# Shaping a minibinder for a DUF2019 protein

The target is the DUF2019 domain-containing protein from Agromyces badenianii.

Target sequence: MAQDVEELVAQYRDLLVQRSMESARPSVANKLFDRNHAIHKILRESDEGRRAISGLMDDDVDAVRLAAAVHTLQWDPVAAERVLEDIETGPGLVAFDAKWTLREYRDGNLNLDW

Starting binder: MVFTPALNYMYKAAKRFPGKEGKKIRKKLKEVAKNGEELTEEELDEIFEELYEYRKKALKKRKKQ

In silico complex, binder last:
Amino acid sequence: MAQDVEELVAQYRDLLVQRSMESARPSVANKLFDRNHAIHKILRESDEGRRAISGLMDDDVDAVRLAAAVHTLQWDPVAAERVLEDIETGPGLVAFDAKWTLREYRDGNLNLDW
Amino acid sequence: MVFTPALNYMYKAAKRFPGKEGKKIRKKLKEVAKNGEELTEEELDEIFEELYEYRKKALKKRKKQ
Repeated sequence: MAQDVEELVAQYRDLLVQRSMESARPSVANKLFDRNHAIHKILRESDEGRRAISGLMDDDVDAVRLAAAVHTLQWDPVAAERVLEDIETGPGLVAFDAKWTLREYRDGNLNLDW
Repeated sequence: MVFTPALNYMYKAAKRFPGKEGKKIRKKLKEVAKNGEELTEEELDEIFEELYEYRKKALKKRKKQ
């Protein structure tokens, strides 16, 4: 079945939502993280795919906003950094992730090509 | 195990980091995974600071000054 950007970004989002619910099953959460990463590598290859990910920086779910902002660092770092800084000021473990991912990015150590 | 995205990125990087300091990073991440199911933000920050320092030391040793 051929997949288009709309279907891929829906899968991208669903994987992040599912992963956020799997704290008790680490191997499942890791597989979901890897699958989301693989889909982002497909989406980032086109203007439409990049815009679809970046639009998720406005999503209601924290895990989705975080991942979308991290991936958007690759093509719109100004917008992505603002979103990560905003998440960092808020509550919860998502703030921890925003802080450290942004630090890794600014130090040149964030690798998104694995 | 705590599966925040930031820990996952560190784990992926650590798999390719050779030498003694790379082993320390991977061992620490496995210990966090085994024992760290309900770590606070402060505890996670302390773990990341430690991992970051191990990586800095490993990078210094590689650069051969």

Every structure and outcome here reflects a model's prediction of the interface, not an experiment.

## The N-terminal loop and the third helix

The first design puts tyrosine in place of Phe48 and aspartate in place of Arg55, in the binder's third helix. Phe48 rests on target Phe96 and Trp100, while Arg55 forms a salt bridge with target Glu104. The result is a poorer predicted binder. No reliable pose emerges, though aspartate would plausibly repel Glu104.

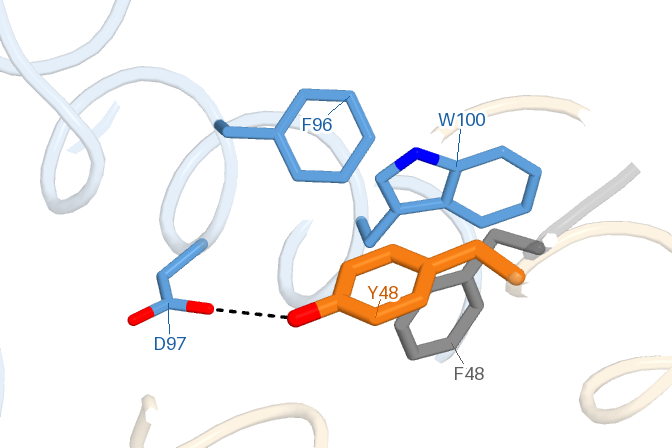
Tyrosine in place of Phe48 beside target Phe96, Asp97 and Trp100, with the old side chain gray, the new one orange and target residues blue. Only one of the repeated predictions is pictured each time, with dashes for its possible hydrogen bonds; the description keeps to bonds found in a majority of the models.

Next come tryptophan in place of Phe3 and isoleucine in place of both Pro5 and Glu41. On the target, loop residue Phe3 meets Arg19, Ala29 and Asn30, Pro5 meets Leu66 and Asp97, and Glu41 grazes Gly92, Leu93 and Phe96. By the model, this design is more likely to bind, and it becomes the parent for further mutations. Trp3 adds target Pro26 and a backbone hydrogen bond to Ser23, Ile5 bonds to Asp97 through its backbone, and Ile41 settles onto Gly92 and Leu93. Added nonpolar surface may help, as may the backbone NH that proline lacks.

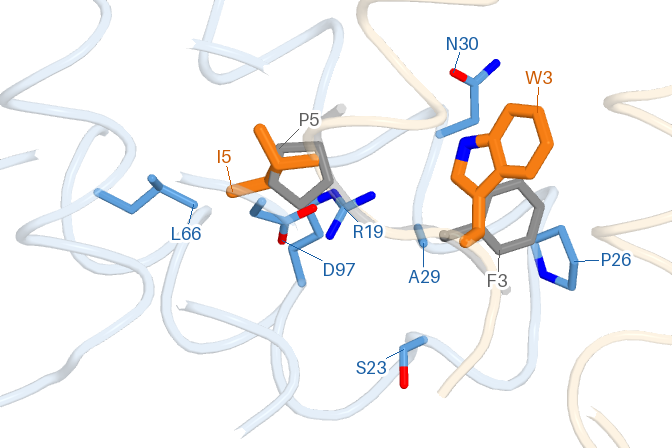
Tryptophan in place of Phe3 and isoleucine in place of Pro5, with target Ser23, Pro26, Leu66 and Asp97.

Histidine in place of Trp3 alters that loop contact, alongside tryptophan in place of Asn8, which touches target Phe33 and hydrogen-bonds to Arg19 and Asn30. The pair is predicted to be damaging. His3 loses Ser23 and Ala29, and Trp8 trades its predecessor's hydrogen bonds for one to target Asp34, perhaps loosening the loop's hold.

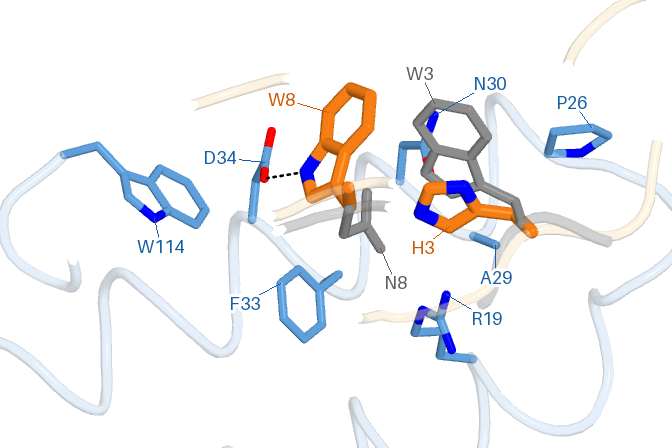
Histidine in place of Trp3 and tryptophan in place of Asn8, with target Arg19, Asn30, Phe33 and Asp34.

Asparagine in place of Ala13, which has no stable contact, accompanies isoleucine in place of Phe48, which lies against target Phe96 and Trp100. The model finds binding less likely. Asn13 reaches the backbone of target Asn109, and Ile48 keeps both aromatic neighbors but may fit them less well than a flat ring does.

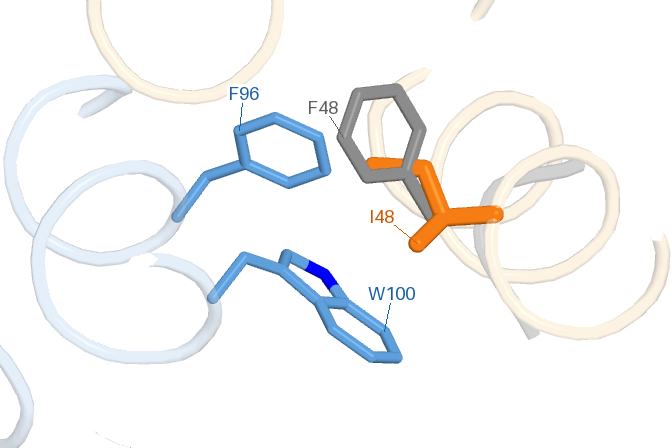
Isoleucine in place of Phe48, with target Phe96 and Trp100.

Another design has glutamate in place of Met10, glutamine in place of Glu49 and histidine in place of Tyr52. On the target, Met10 brushes Glu104, Glu49 pairs with Lys99 and Arg103, and Tyr52 lies along Trp100, Arg103 and Asp107. It is a poorer predicted binder than the parent. His52 still makes hydrogen bonds, but Glu10 sits near the like-charged Glu104 and Gln49 gives up the salt bridges, suggesting a worse charge match.

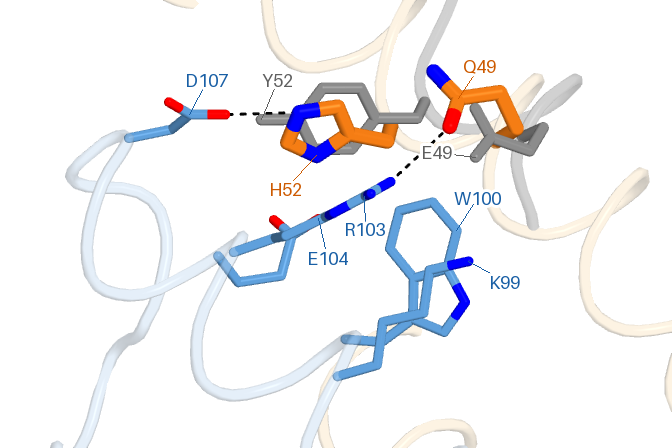
Histidine in place of Tyr52 and glutamine in place of Glu49, with target Lys99, Arg103, Glu104 and Asp107.

Leu44 and Phe48 both press on target Phe96. With aspartate in place of Leu44 and tyrosine in place of Phe48, binding is less likely, by the model. Both keep their neighbors, but holding a charge against a nonpolar ring is probably costly.

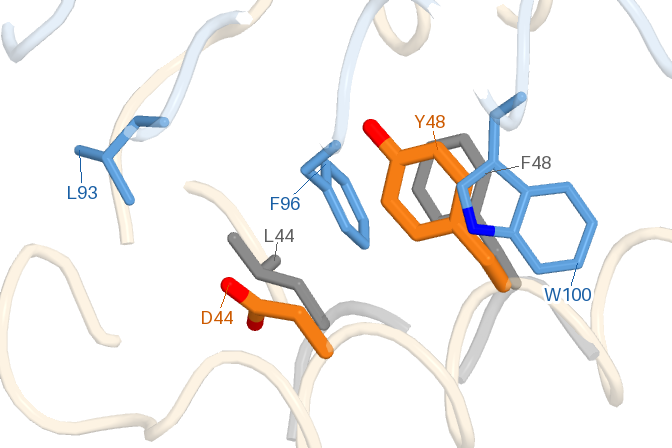
Aspartate in place of Leu44 and tyrosine in place of Phe48, with target Leu93, Phe96 and Trp100.

## The first helix, facing target Phe33 and Asp97

Leucine goes in place of Lys12, which touches target Phe33 and Trp114 and forms a salt bridge with Asp34. This lone mutation is predicted to be advantageous and is carried forward. Leu12 keeps only Trp114, and some hydrogen bonds near the binder's N-terminus disappear, while binder Ile5 gains packing against Phe33 and Asp97. A nonpolar neighbor for Trp114 seems worth more here than the salt bridge.

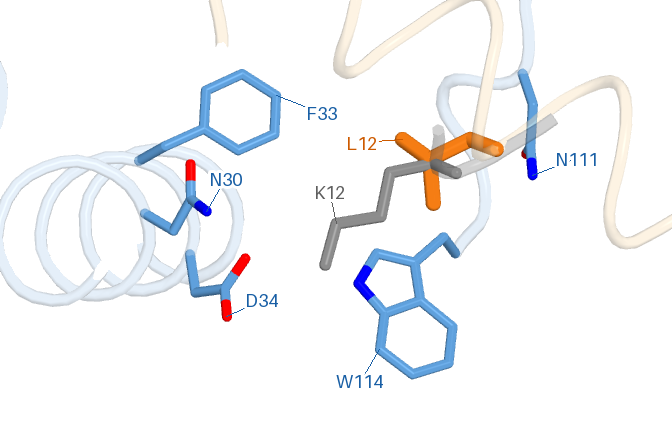
Leucine in place of Lys12, with target Phe33, Asp34 and Trp114.

Valine in place of Ile5 comes with lysine in place of Ala13 and histidine in place of Ile41. On the target, Ile5 spans Arg19, Phe33, Leu66 and Asp97, Ala13 skims Glu104 and Asn109, and Ile41 covers Gly92, Leu93 and Phe96. The combination is a far poorer predicted binder. Lys13 bonds to the Asn109 backbone, but Val5 no longer reaches Arg19 or Phe33 and His41 loses Phe96. Thinner packing is a likely contributor.

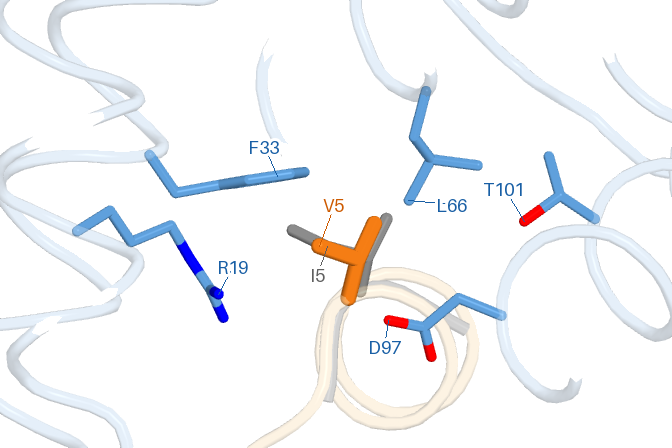
Valine in place of Ile5, with target Arg19, Phe33, Leu66 and Asp97.

The next pair is tyrosine in place of Val2, which has no lasting contact, and arginine in place of Asn8, now touching only target Phe33. The model rates binding more likely, making this the new parent. Tyr2 lies on target Pro26 and Ala29, taking over Pro26 from binder Trp3. Arg8 keeps Phe33 and restores a salt bridge to target Asp34. Either could account for the gain.

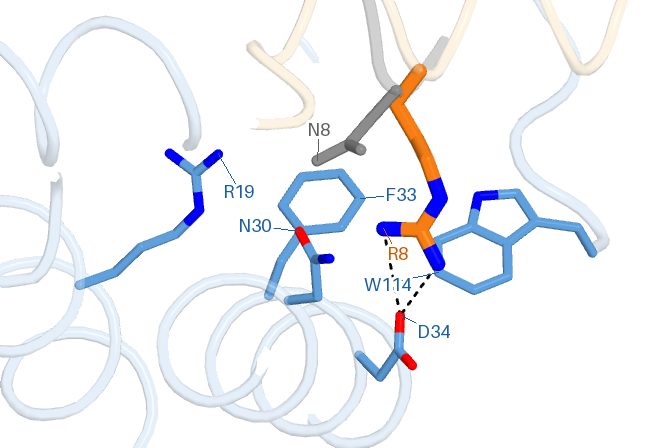
Arginine in place of Asn8, with target Phe33 and Asp34.

Proline in place of Ala6 is paired with tyrosine in place of Phe48. Both original residues touch target Phe96, and Ala6 also bonds through its backbone to target Asp97. The change is predicted to be severely damaging. Tyr48 gains a hydrogen bond to target Glu104, but binder positions 5 and 6 both lose their backbone bonds to Asp97. Proline has no NH to donate, which probably disrupts this anchor.

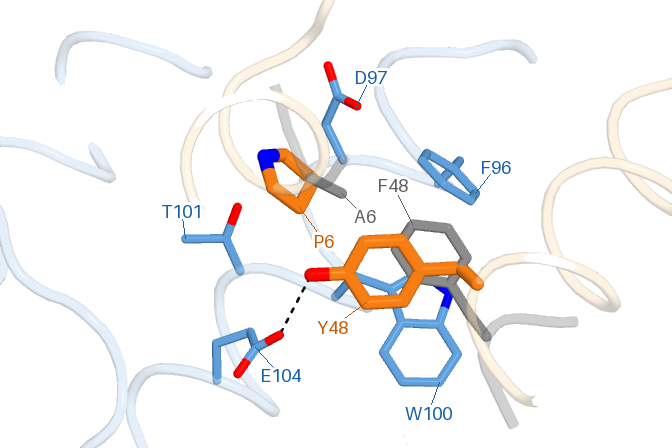
Proline in place of Ala6 and tyrosine in place of Phe48, with target Phe96, Asp97, Trp100 and Glu104.

Lysine in place of Arg8, the partner of target Asp34, joins tyrosine in place of Phe48 on target Phe96 and Trp100. A poorer predicted binder results. Lys8 keeps the salt bridge and Tyr48 again bonds to target Glu104, so their own contacts offer little explanation. Every design with Tyr48 has fared worse, although none tests it alone.

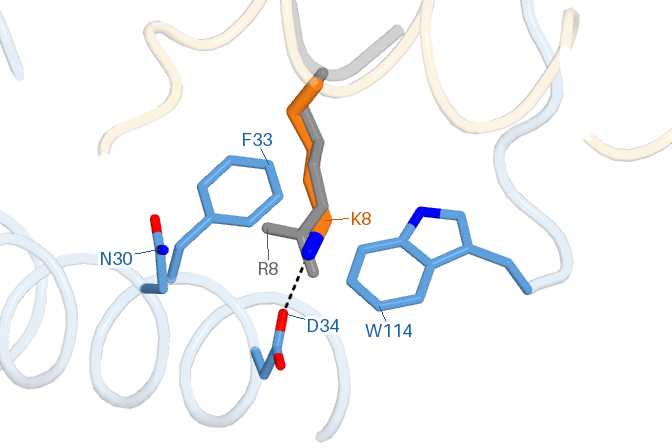
Lysine in place of Arg8, with target Phe33, Asp34 and Trp114.

## Across the helical face and its margins

Lysine in place of Leu59 changes a third-helix position with no regular target contact. It is predicted to be tolerated, with no clear gain, so the parent stays. Lys59 forms a salt bridge with target Asp107, perhaps too exposed to water to add much.

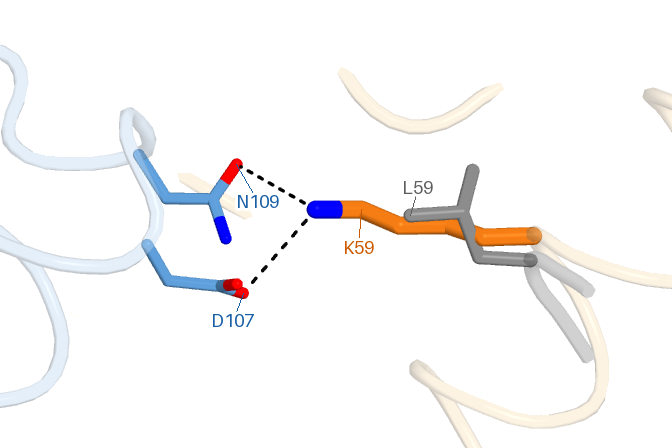
Lysine in place of Leu59, with target Asp107 and Asn109.

Glutamine in place of Ile5 and lysine in place of Ala6 change the residues whose backbones hold target Asp97. This design is much less likely to bind, by the model. Both bonds vanish, Gln5 loses target Leu66, and Lys6 meets target Trp100 and Glu104 instead. Long polar side chains appear ill-suited to this snug site.

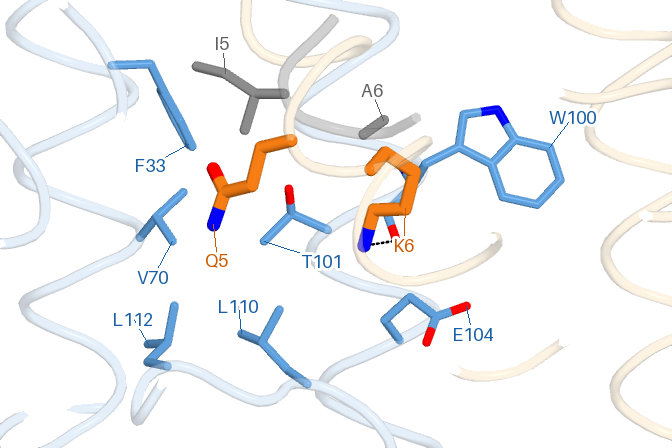
Glutamine in place of Ile5 and lysine in place of Ala6, with target Phe33, Trp100 and Glu104.

In the second helix, leucine goes in place of Val32, which has no steady partner on the target. Predicted binding is about unchanged, and the mutation is not kept. Leu32 finds no partner either, which may be why.

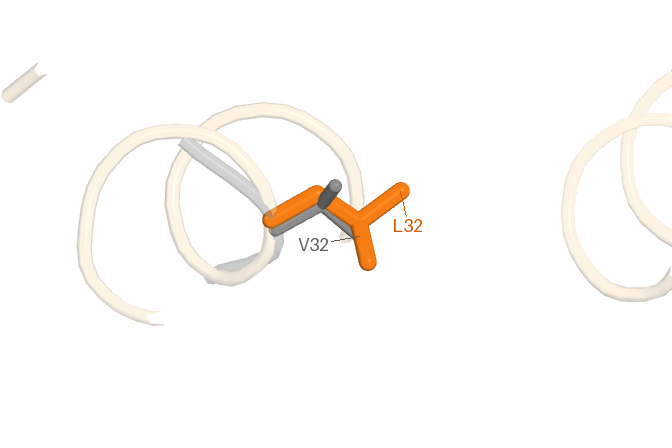
Leucine in place of Val32, with no target residue near enough to show.

Histidine in place of Tyr2 comes with glutamate in place of Tyr9. Tyr2 covers target Pro26 and Ala29, and Tyr9 nestles among target Phe33, Leu110 and Leu112. Together they are predicted to be damaging. His2 keeps its neighbors, while Glu9 bonds to the backbone of target Asn111 but loses Phe33 and Leu112. That nonpolar patch probably prefers a ring to a charge.

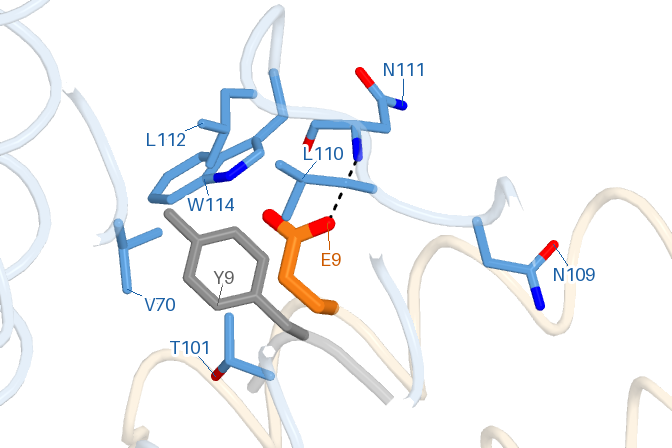
Glutamate in place of Tyr9, with target Leu110, Asn111 and Leu112.

Valine in place of Gly36 and isoleucine in place of Ala58 alter second- and third-helix positions without stable target contacts. The design is a better predicted binder and becomes the parent. Neither new residue engages the target, though binder Trp3 gains packing and a backbone hydrogen bond with target Asn30. The effect may be indirect; the contacts leave its cause unclear.

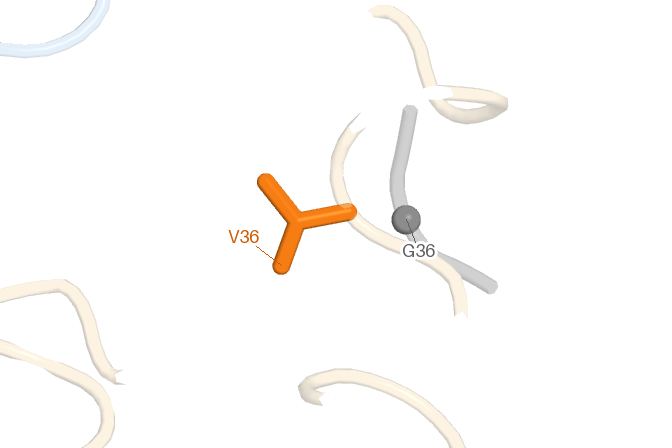
Valine in place of Gly36, with no target residue close enough to draw.

Valine in place of both Ala6 and Asp45 accompanies tryptophan in place of Tyr52. On the target, Ala6 meets Phe96 and Asp97, Asp45 pairs with Lys99 and hydrogen-bonds to Trp100, and Tyr52 hydrogen-bonds to Arg103 and Glu104. By the model, binding is far less likely. Val6 keeps its backbone bond, but Val45 touches only Phe96 and Trp52 packs without hydrogen bonds. The lost polar contacts are a plausible cause.

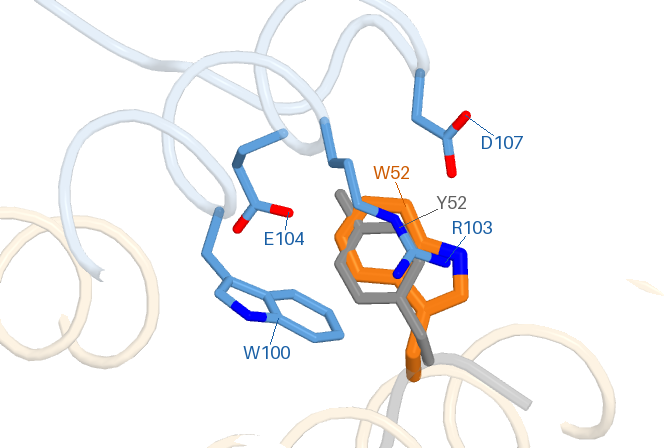
Tryptophan in place of Tyr52, with target Trp100, Arg103, Glu104 and Asp107.

## The whole interface

The best design carries Tyr2, Trp3, Ile5, Arg8, Leu12, Val36, Ile41 and Ile58. It is a far better predicted binder than the start, with a confidently modelled interface.

Final sequence: MYWTIALRYMYLAAKRFPGKEGKKIRKKLKEVAKNVEELTIEELDEIFEELYEYRKKILKKRKKQ

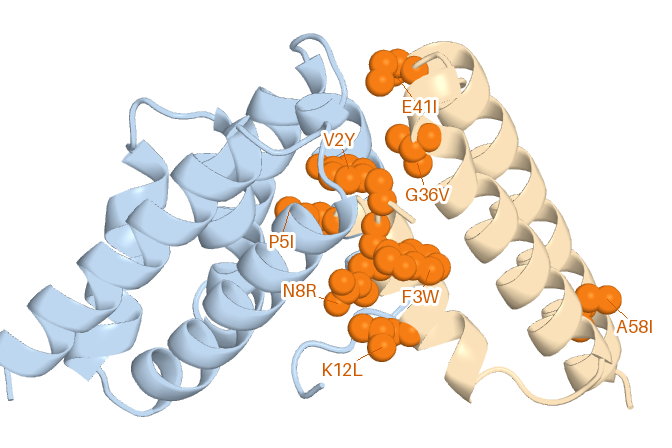
The final complex, with the target pale blue, the binder pale orange and side chains that differ from the start as orange spheres.

The predictions favor aromatic residues at binder positions 2 and 3, near target Pro26 and Asn30, followed by isoleucine at 5 and alanine at 6, with backbones free to bond to target Asp97. Along the first helix, they favor arginine at 8 for target Asp34, tyrosine at 9 for target Phe33 and Leu112, and leucine at 12 for target Trp114, the only gain traced to a single mutation.

In the third helix, they favor nonpolar residues at 41 and 44 and phenylalanine at 48, covering target Leu93, Phe96 and Trp100. Around these, binder Asp45, Glu49, Tyr52 and Arg55 suit the target's charged stretch from Lys99 to Asp107. Although the evidence comes mostly from combined mutations, the predictions argue against proline at 6, tyrosine at 48, charges on nonpolar patches, acids near target Glu104, and giving up the polar contacts at 45 and 52.